# A nanobody against a putative secreted protein from Salmonella enterica

A tyrosine near the target's C-terminus was the landmark of this binding site. It lay at the end of a helix, between a largely hydrophobic patch and a short acidic tail. The target was a putative secreted protein from Salmonella enterica, possibly a single domain of it, and the binder was a 118-residue nanobody.

Target sequence: MTWKQVNYNIQLADNNKDIVVTSVQKTDKLARSIYVMARMTVSGDSIIKKKNNSLIEIAAKKFESRDRELNQVWKSLPASARTALKQEQRVWVTKKEQQCGKLSDAKSEAIPAEKRISIYKCQLEMTIARTAYLDGSE

Starting nanobody: EVQLQASGGGLVQPGGSLRLSCAASGIPLVLFTVSWYRQAPGKQREVVATIDIKGSTEYQDSVEGRFTISRDMAKNTVYLQMNSLKPEDTAVYFCNAARRRRKGDDYWGQGTQVTVSS

All structures here were modeled, so every effect on binding is a prediction rather than a measurement. Numbering runs sequentially along each chain and follows no antibody scheme.

Initially, the nanobody's CDR1 covered the patch around the target's Tyr133 and Leu85, CDR2 rested against target Pro78, and CDR3 met the tail around target Asp135. Each variant was made from the running best and compared with it.

## CDR1 and CDR3 around Tyr133

The first variant combined L31F, R100K and R102T. Leu31 in CDR1 had nestled among the target's Leu77, Leu85, Tyr133 and Leu134. In CDR3, Arg100 had formed a salt bridge and a backbone hydrogen bond with target Asp135, while Arg102 grazed target Gly136 and Glu138. In silico, affinity declined sharply relative to the starting design. No reliable binding mode emerged, and the loss could not be assigned to any one mutation.

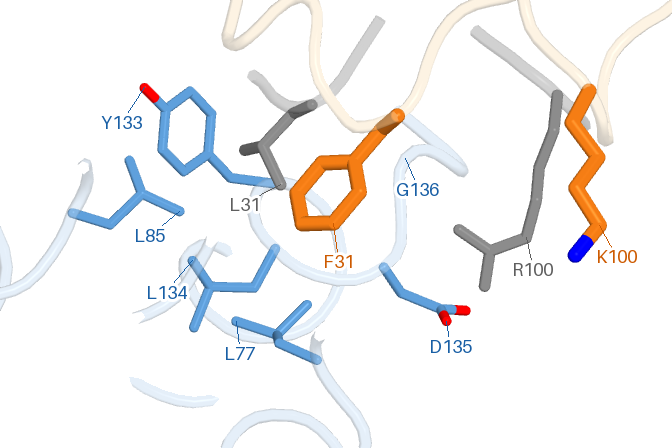
L31F and R100K near target Leu77, Leu85 and Tyr133 to Gly136, with old side chains gray, new ones orange and target residues blue. Dashes in these pictures mark polar contacts in a single prediction; the discussion ignores those that don't recur across predictions.

Next came P28L, R99T and R100K. Pro28 in CDR1 had touched the target's Leu85 and Tyr133. Arg99 in CDR3 had hydrogen-bonded to the Tyr133 backbone and lain against target Gly136, and Arg100 had held Asp135. If these mutations were made, binding would probably be severely compromised. The complex could not be modeled with confidence. Threonine may have been too short to replace Arg99, but nothing isolated that effect.

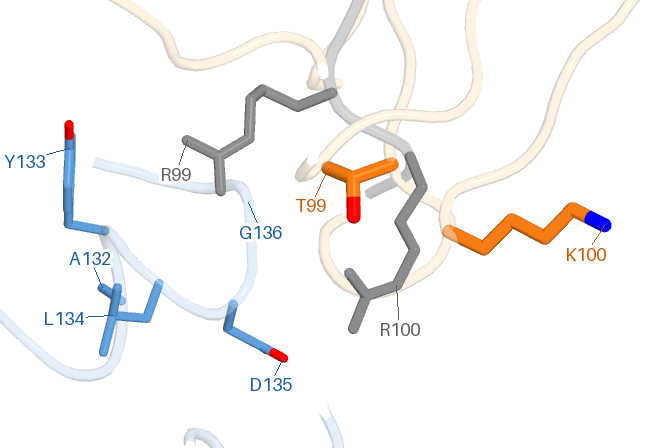
R99T and R100K beside target Ala132 to Gly136.

K54V changed a CDR2 lysine that leaned on target Pro78. It was predicted to match the running best. Valine kept the contact, suggesting that the lysine's charge had contributed little.

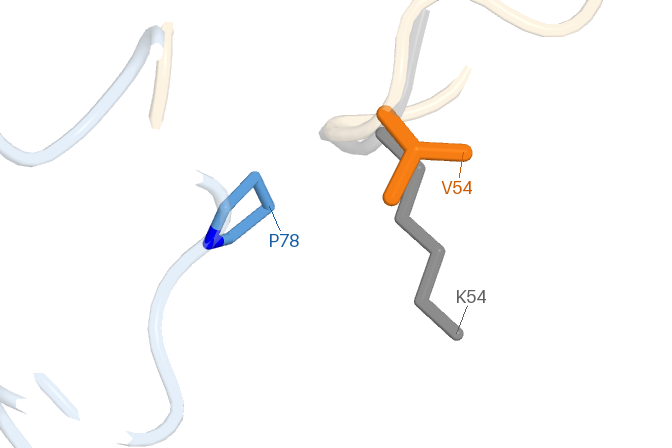
K54V beside target Pro78.

L31P replaced only the leucine seated among the target's Leu77, Leu85, Tyr133 and Leu134. Computed affinity declined relative to the running best, and the variant found no dependable placement. Proline has less reach and constrains the backbone, so it probably could not fill the same space. The starting design remained the running best.

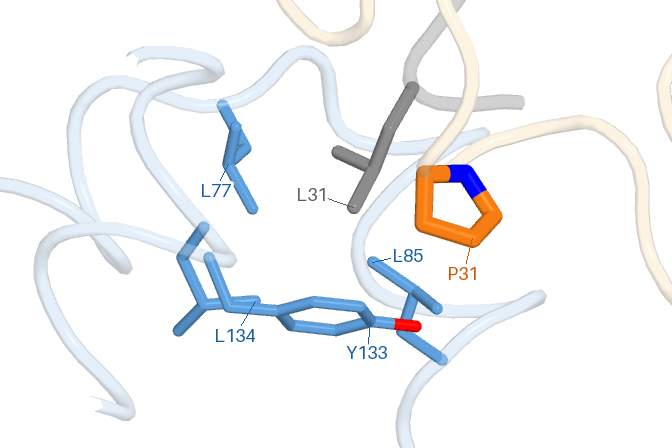
L31P with target Leu77, Leu85, Tyr133 and Leu134.

## CDR2 beside Pro78, and CDR3 along the tail

Another variant joined L29S, G55L and R101K. Neither Leu29 in CDR1 nor Gly55 in CDR2 had made lasting contact, whereas Arg101 in CDR3 had lain against target Asp135 in a salt bridge. With these mutations, binding would probably be improved, and the variant became the running best.

Ser29 stayed clear of the target, Leu55 reached its Pro78, and Lys101 touched its Ser137. The binder's Ile53 gained contact with Asp135, framework Met73 met Ala81, and Arg99 hydrogen-bonded to the Glu138 backbone. Meanwhile, binder Val30 left Ala81 and Ala84, and Leu31 left Leu77. New hydrophobic contact at Pro78 may have helped, although the three mutations shared the credit.

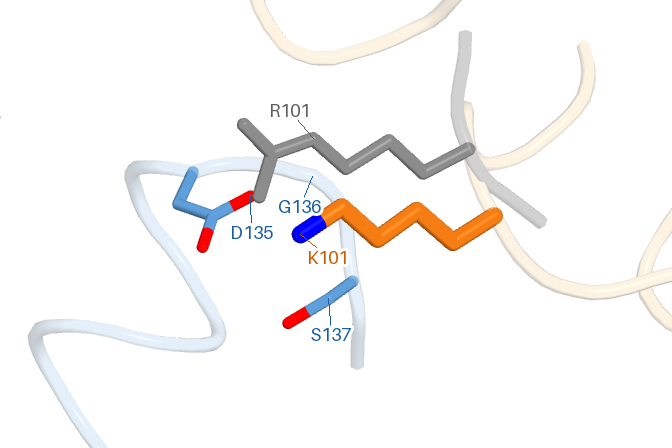
R101K beside target Asp135, Gly136 and Ser137.

K54Y replaced a lysine that now only brushed the target's Ser76 and Pro78. It was expected to perform about as well as the running best and was not kept. Tyrosine settled against Ser76, and the binder's Lys101 gained a main-chain hydrogen bond with Gly136. These added contacts brought no evident benefit.

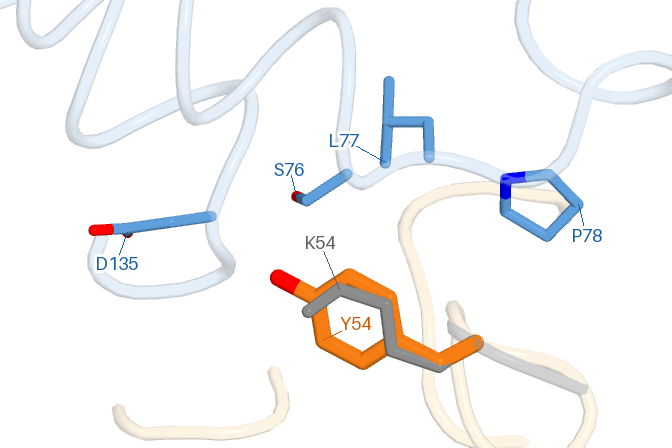
K54Y near target Ser76, Leu77, Pro78 and Asp135.

L55Y exchanged the leucine resting on target Pro78 for an aromatic residue. In silico, affinity declined relative to the running best. The model gave no trustworthy arrangement of the two proteins, so the contacts offered no explanation.

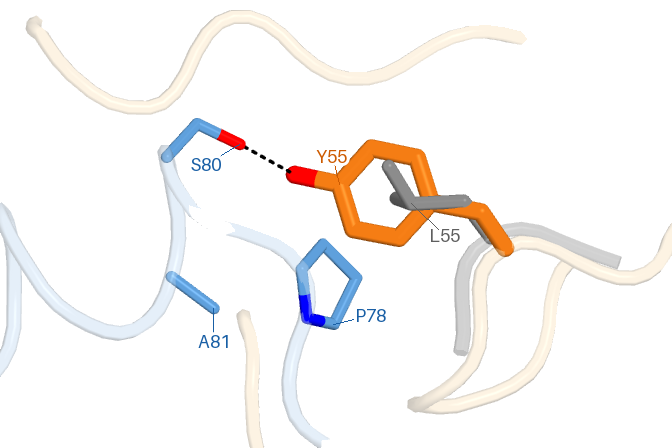
L55Y near target Pro78, Ser80 and Ala81.

L55K put a charged residue in place of that same leucine at Pro78. If it were made, binding would probably be compromised. Lysine only skimmed target Ser80. The binder's Met73 lost Ser80 and Ala81, and Ile53 lost Asp135, while Val30 and Leu31 recovered their original contacts. This partial return to the starting arrangement suggested that a hydrophobic surface at position 55 had helped hold the newer one. Leu55 stayed.

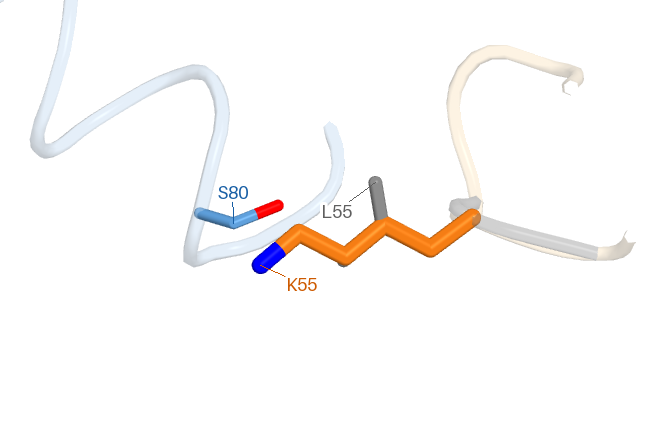
L55K near target Ser80, with the old binder laid onto the new pose.

R100Q altered a CDR3 arginine that at this stage hydrogen-bonded to the target's Asp135 backbone and paired main chain to main chain with Gly136. It was predicted to outperform the running best and was carried forward. Gln100 gave up the Asp135 bond but kept the one to Gly136, and neighboring Lys101 gained its own main-chain bond to Gly136. A neutral, flexible side chain may have let this strongly positive loop lie more comfortably along the tail.

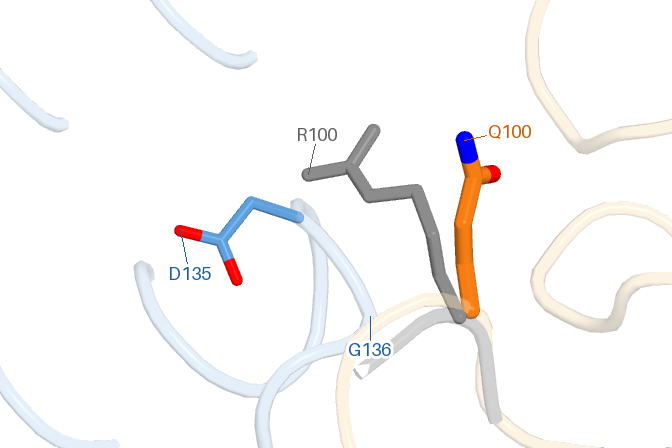
R100Q beside target Asp135 and Gly136.

L55Y was then tried with Gln100 present, again replacing the leucine against target Pro78. Modeled affinity was on par with the running best, which kept its leucine. Tyrosine preserved the Pro78 contact and hydrogen-bonded to target Ser80, while binder Met73 lost Ala81. The gain and loss may have offset each other. Evidently, the predicted effect of this mutation depended on the surrounding sequence.

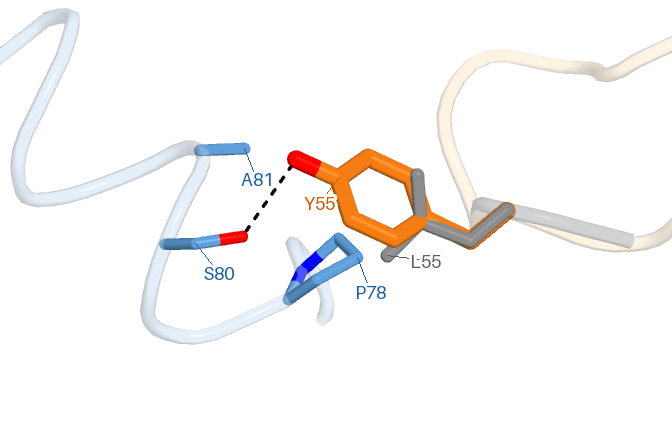
L55Y in the Gln100 background, near target Pro78, Ser80 and Ala81.

## The hydrophobic patch and the loops around it

T33V changed a CDR1 threonine that had no persistent contact with the target. With this mutation, binding would probably be improved, and it entered the running best. Valine made no persistent contact either, so the interface did not explain the gain. Replacing a hydroxyl with a methyl group might have steadied the nanobody's own structure.

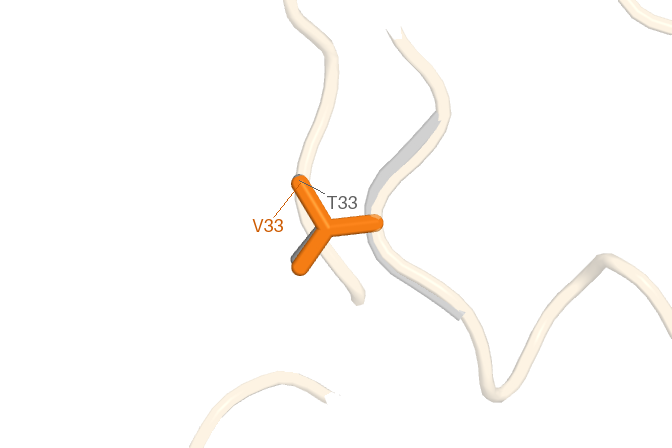
T33V, with no target residue close enough to be drawn.

V30N replaced a CDR1 valine that sat against the target's Ala81 and Leu85. It was predicted to fall far short of the running best. Asparagine made only glancing contact with Ala81, Ala84 and Leu85, and binder Pro28 also lost Leu85. A polar amide probably suited this surface poorly, since these nonpolar side chains offered it no hydrogen-bond partner.

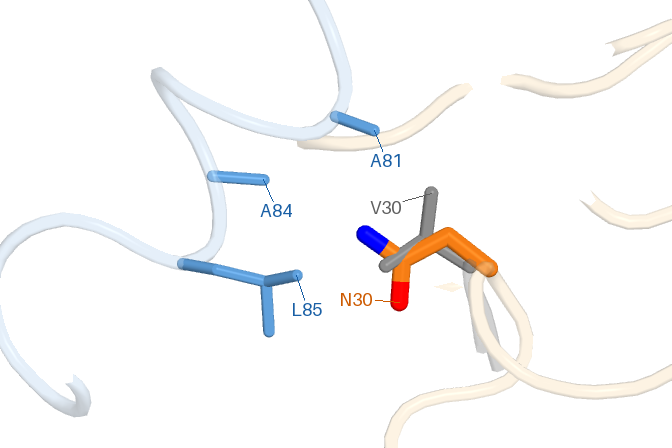
V30N facing target Ala81, Ala84 and Leu85.

Q100I changed the glutamine whose main chain bonded to target Gly136. In silico, affinity declined steeply relative to the running best. Isoleucine held no stable contact, and the binder's Lys54, Leu55 and Met73 lost Ser76, Pro78 and Ala81, respectively. Unlike arginine and glutamine, isoleucine branches next to the backbone, which may have distorted CDR3 and shifted the whole nanobody.

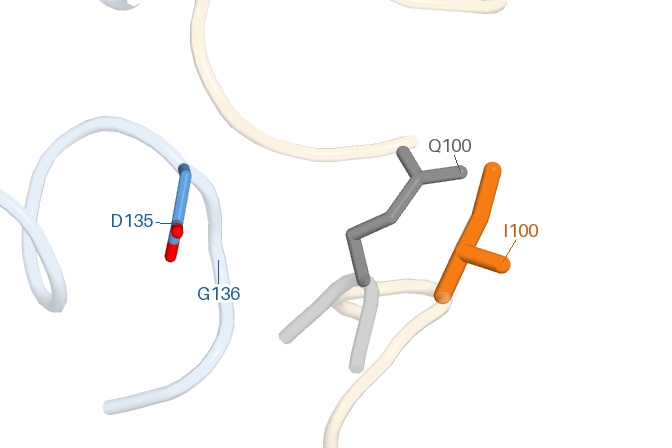
Q100I beside target Asp135 and Gly136.

L31F, now on its own, enlarged the leucine lodged among the target's Leu77, Leu85, Tyr133 and Leu134. If it were made, binding would probably be badly compromised. No credible complex was obtained. Together with the proline variant, this suggested that the site selected for leucine's shape as well as its hydrophobicity.

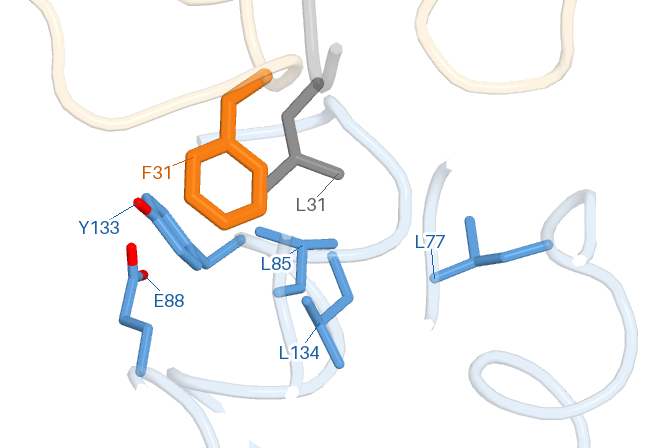
L31F with target Leu77, Leu85, Glu88, Tyr133 and Leu134.

## The tail and the rim of the site

R102Y replaced a CDR3 arginine that only lightly touched the target's Gly136, Ser137 and Glu138. It was predicted to underperform the running best by a wide margin, and the binding mode became uncertain. Such faint contacts did not account for so large an effect. Arginine may have supplied longer-range attraction to the acidic tail or supported the loop's shape.

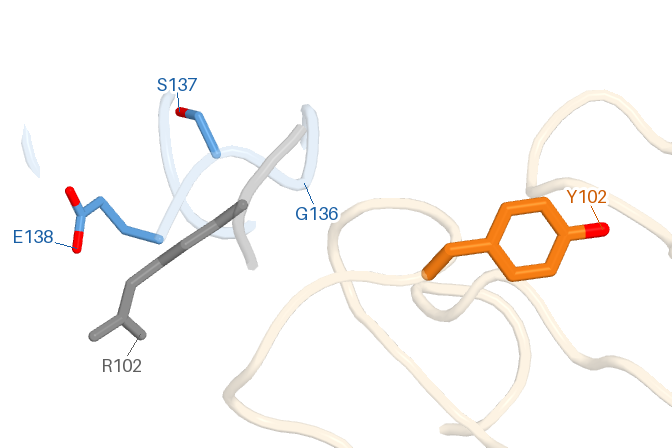
R102Y near target Gly136, Ser137 and Glu138, with the variant laid onto the earlier design's pose.

K54T, K101Y and R102S were introduced together. Lys54 had rested on target Ser76. Lys101 had formed a salt bridge with Asp135, bonded to the Gly136 main chain and lain along Gly136 and Ser137, while Arg102 had skirted the tail. Computed affinity dropped far below that of the running best.

Thr54 touched Pro78, but Tyr101 and Ser102 scarcely reached the tail. The binder's Leu55 lost Pro78 and Met73 lost Ser80 and Ala81, although Pro28 gained Tyr133 and Val30 gained Ala84. Removing two positive charges beside the acidic tail was a plausible cause, though the mutations were not separated.

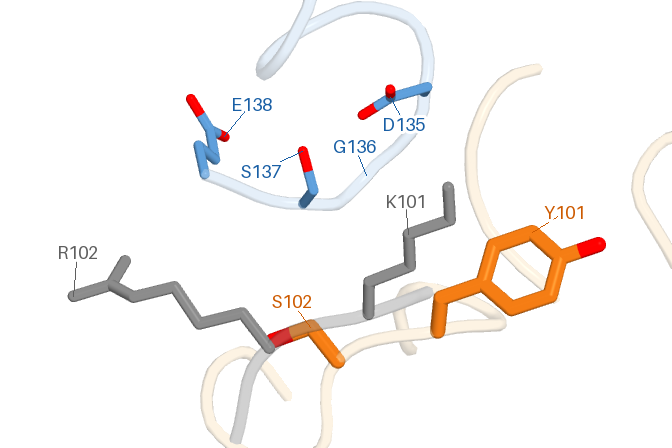
K101Y and R102S beside target Asp135 to Glu138.

I53G removed a CDR2 side chain that just grazed the target's Pro78, Leu134 and Asp135. Without it, binding would probably be greatly compromised. Glycine retained only a trace of contact with Pro78, and the binder's Leu31, Lys54 and Met73 lost Leu77, Ser76 and Ala81, respectively. Isoleucine had likely braced the surrounding loops in a way that flexible glycine could not.

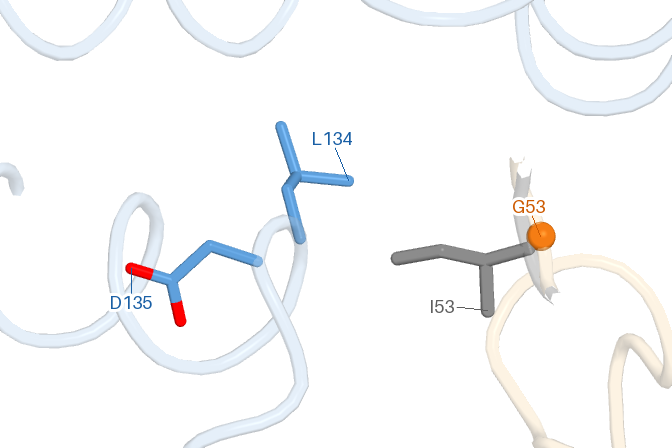
I53G near target Leu134 and Asp135.

## What the target asked of a binder

The best design overall carried L29S, T33V, G55L, R100Q and R101K. It was predicted to bind far better than the starting nanobody, with moderate confidence in its modeled interface.

Final nanobody: EVQLQASGGGLVQPGGSLRLSCAASGIPSVLFVVSWYRQAPGKQREVVATIDIKLSTEYQDSVEGRFTISRDMAKNTVYLQMNSLKPEDTAVYFCNAARQKRKGDDYWGQGTQVTVSS

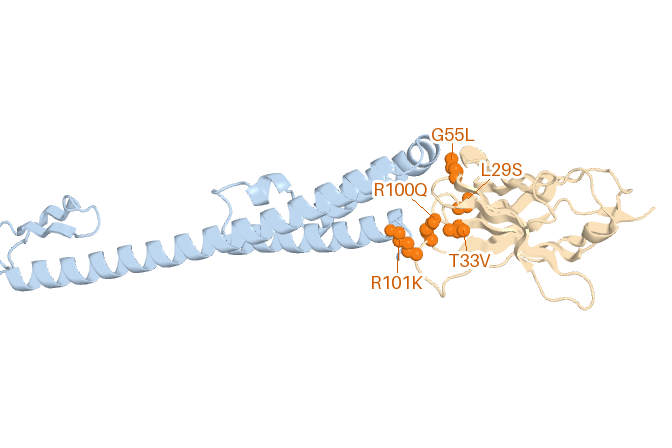
The whole final complex, with the target pale blue, the binder pale orange and the side chains that differ from the start as orange spheres.

At the target's hydrophobic patch, the predictions favored Leu31 against Leu77, Leu85, Tyr133 and Leu134, with nonpolar Val30 and Pro28 alongside at Leu85. Near target Pro78, Ser80 and Ala81, they favored a hydrophobic residue such as Leu55, accompanied by framework Met73. Binder position 54 tolerated varied side chains, while Ile53 and Val33 were preferred despite little or no direct contact.

Along the tail, the favored CDR3 combined backbone hydrogen bonds with positive charge. Arg99 reached the backbone of target Tyr133 and Glu138, Gln100 and Lys101 bonded to Gly136, and Lys101 paired with Asp135, with Arg102 nearby. The predictions argued against asparagine at binder position 30, phenylalanine or proline at 31, glycine at 53, lysine at 55, isoleucine at 100 and tyrosine at 102.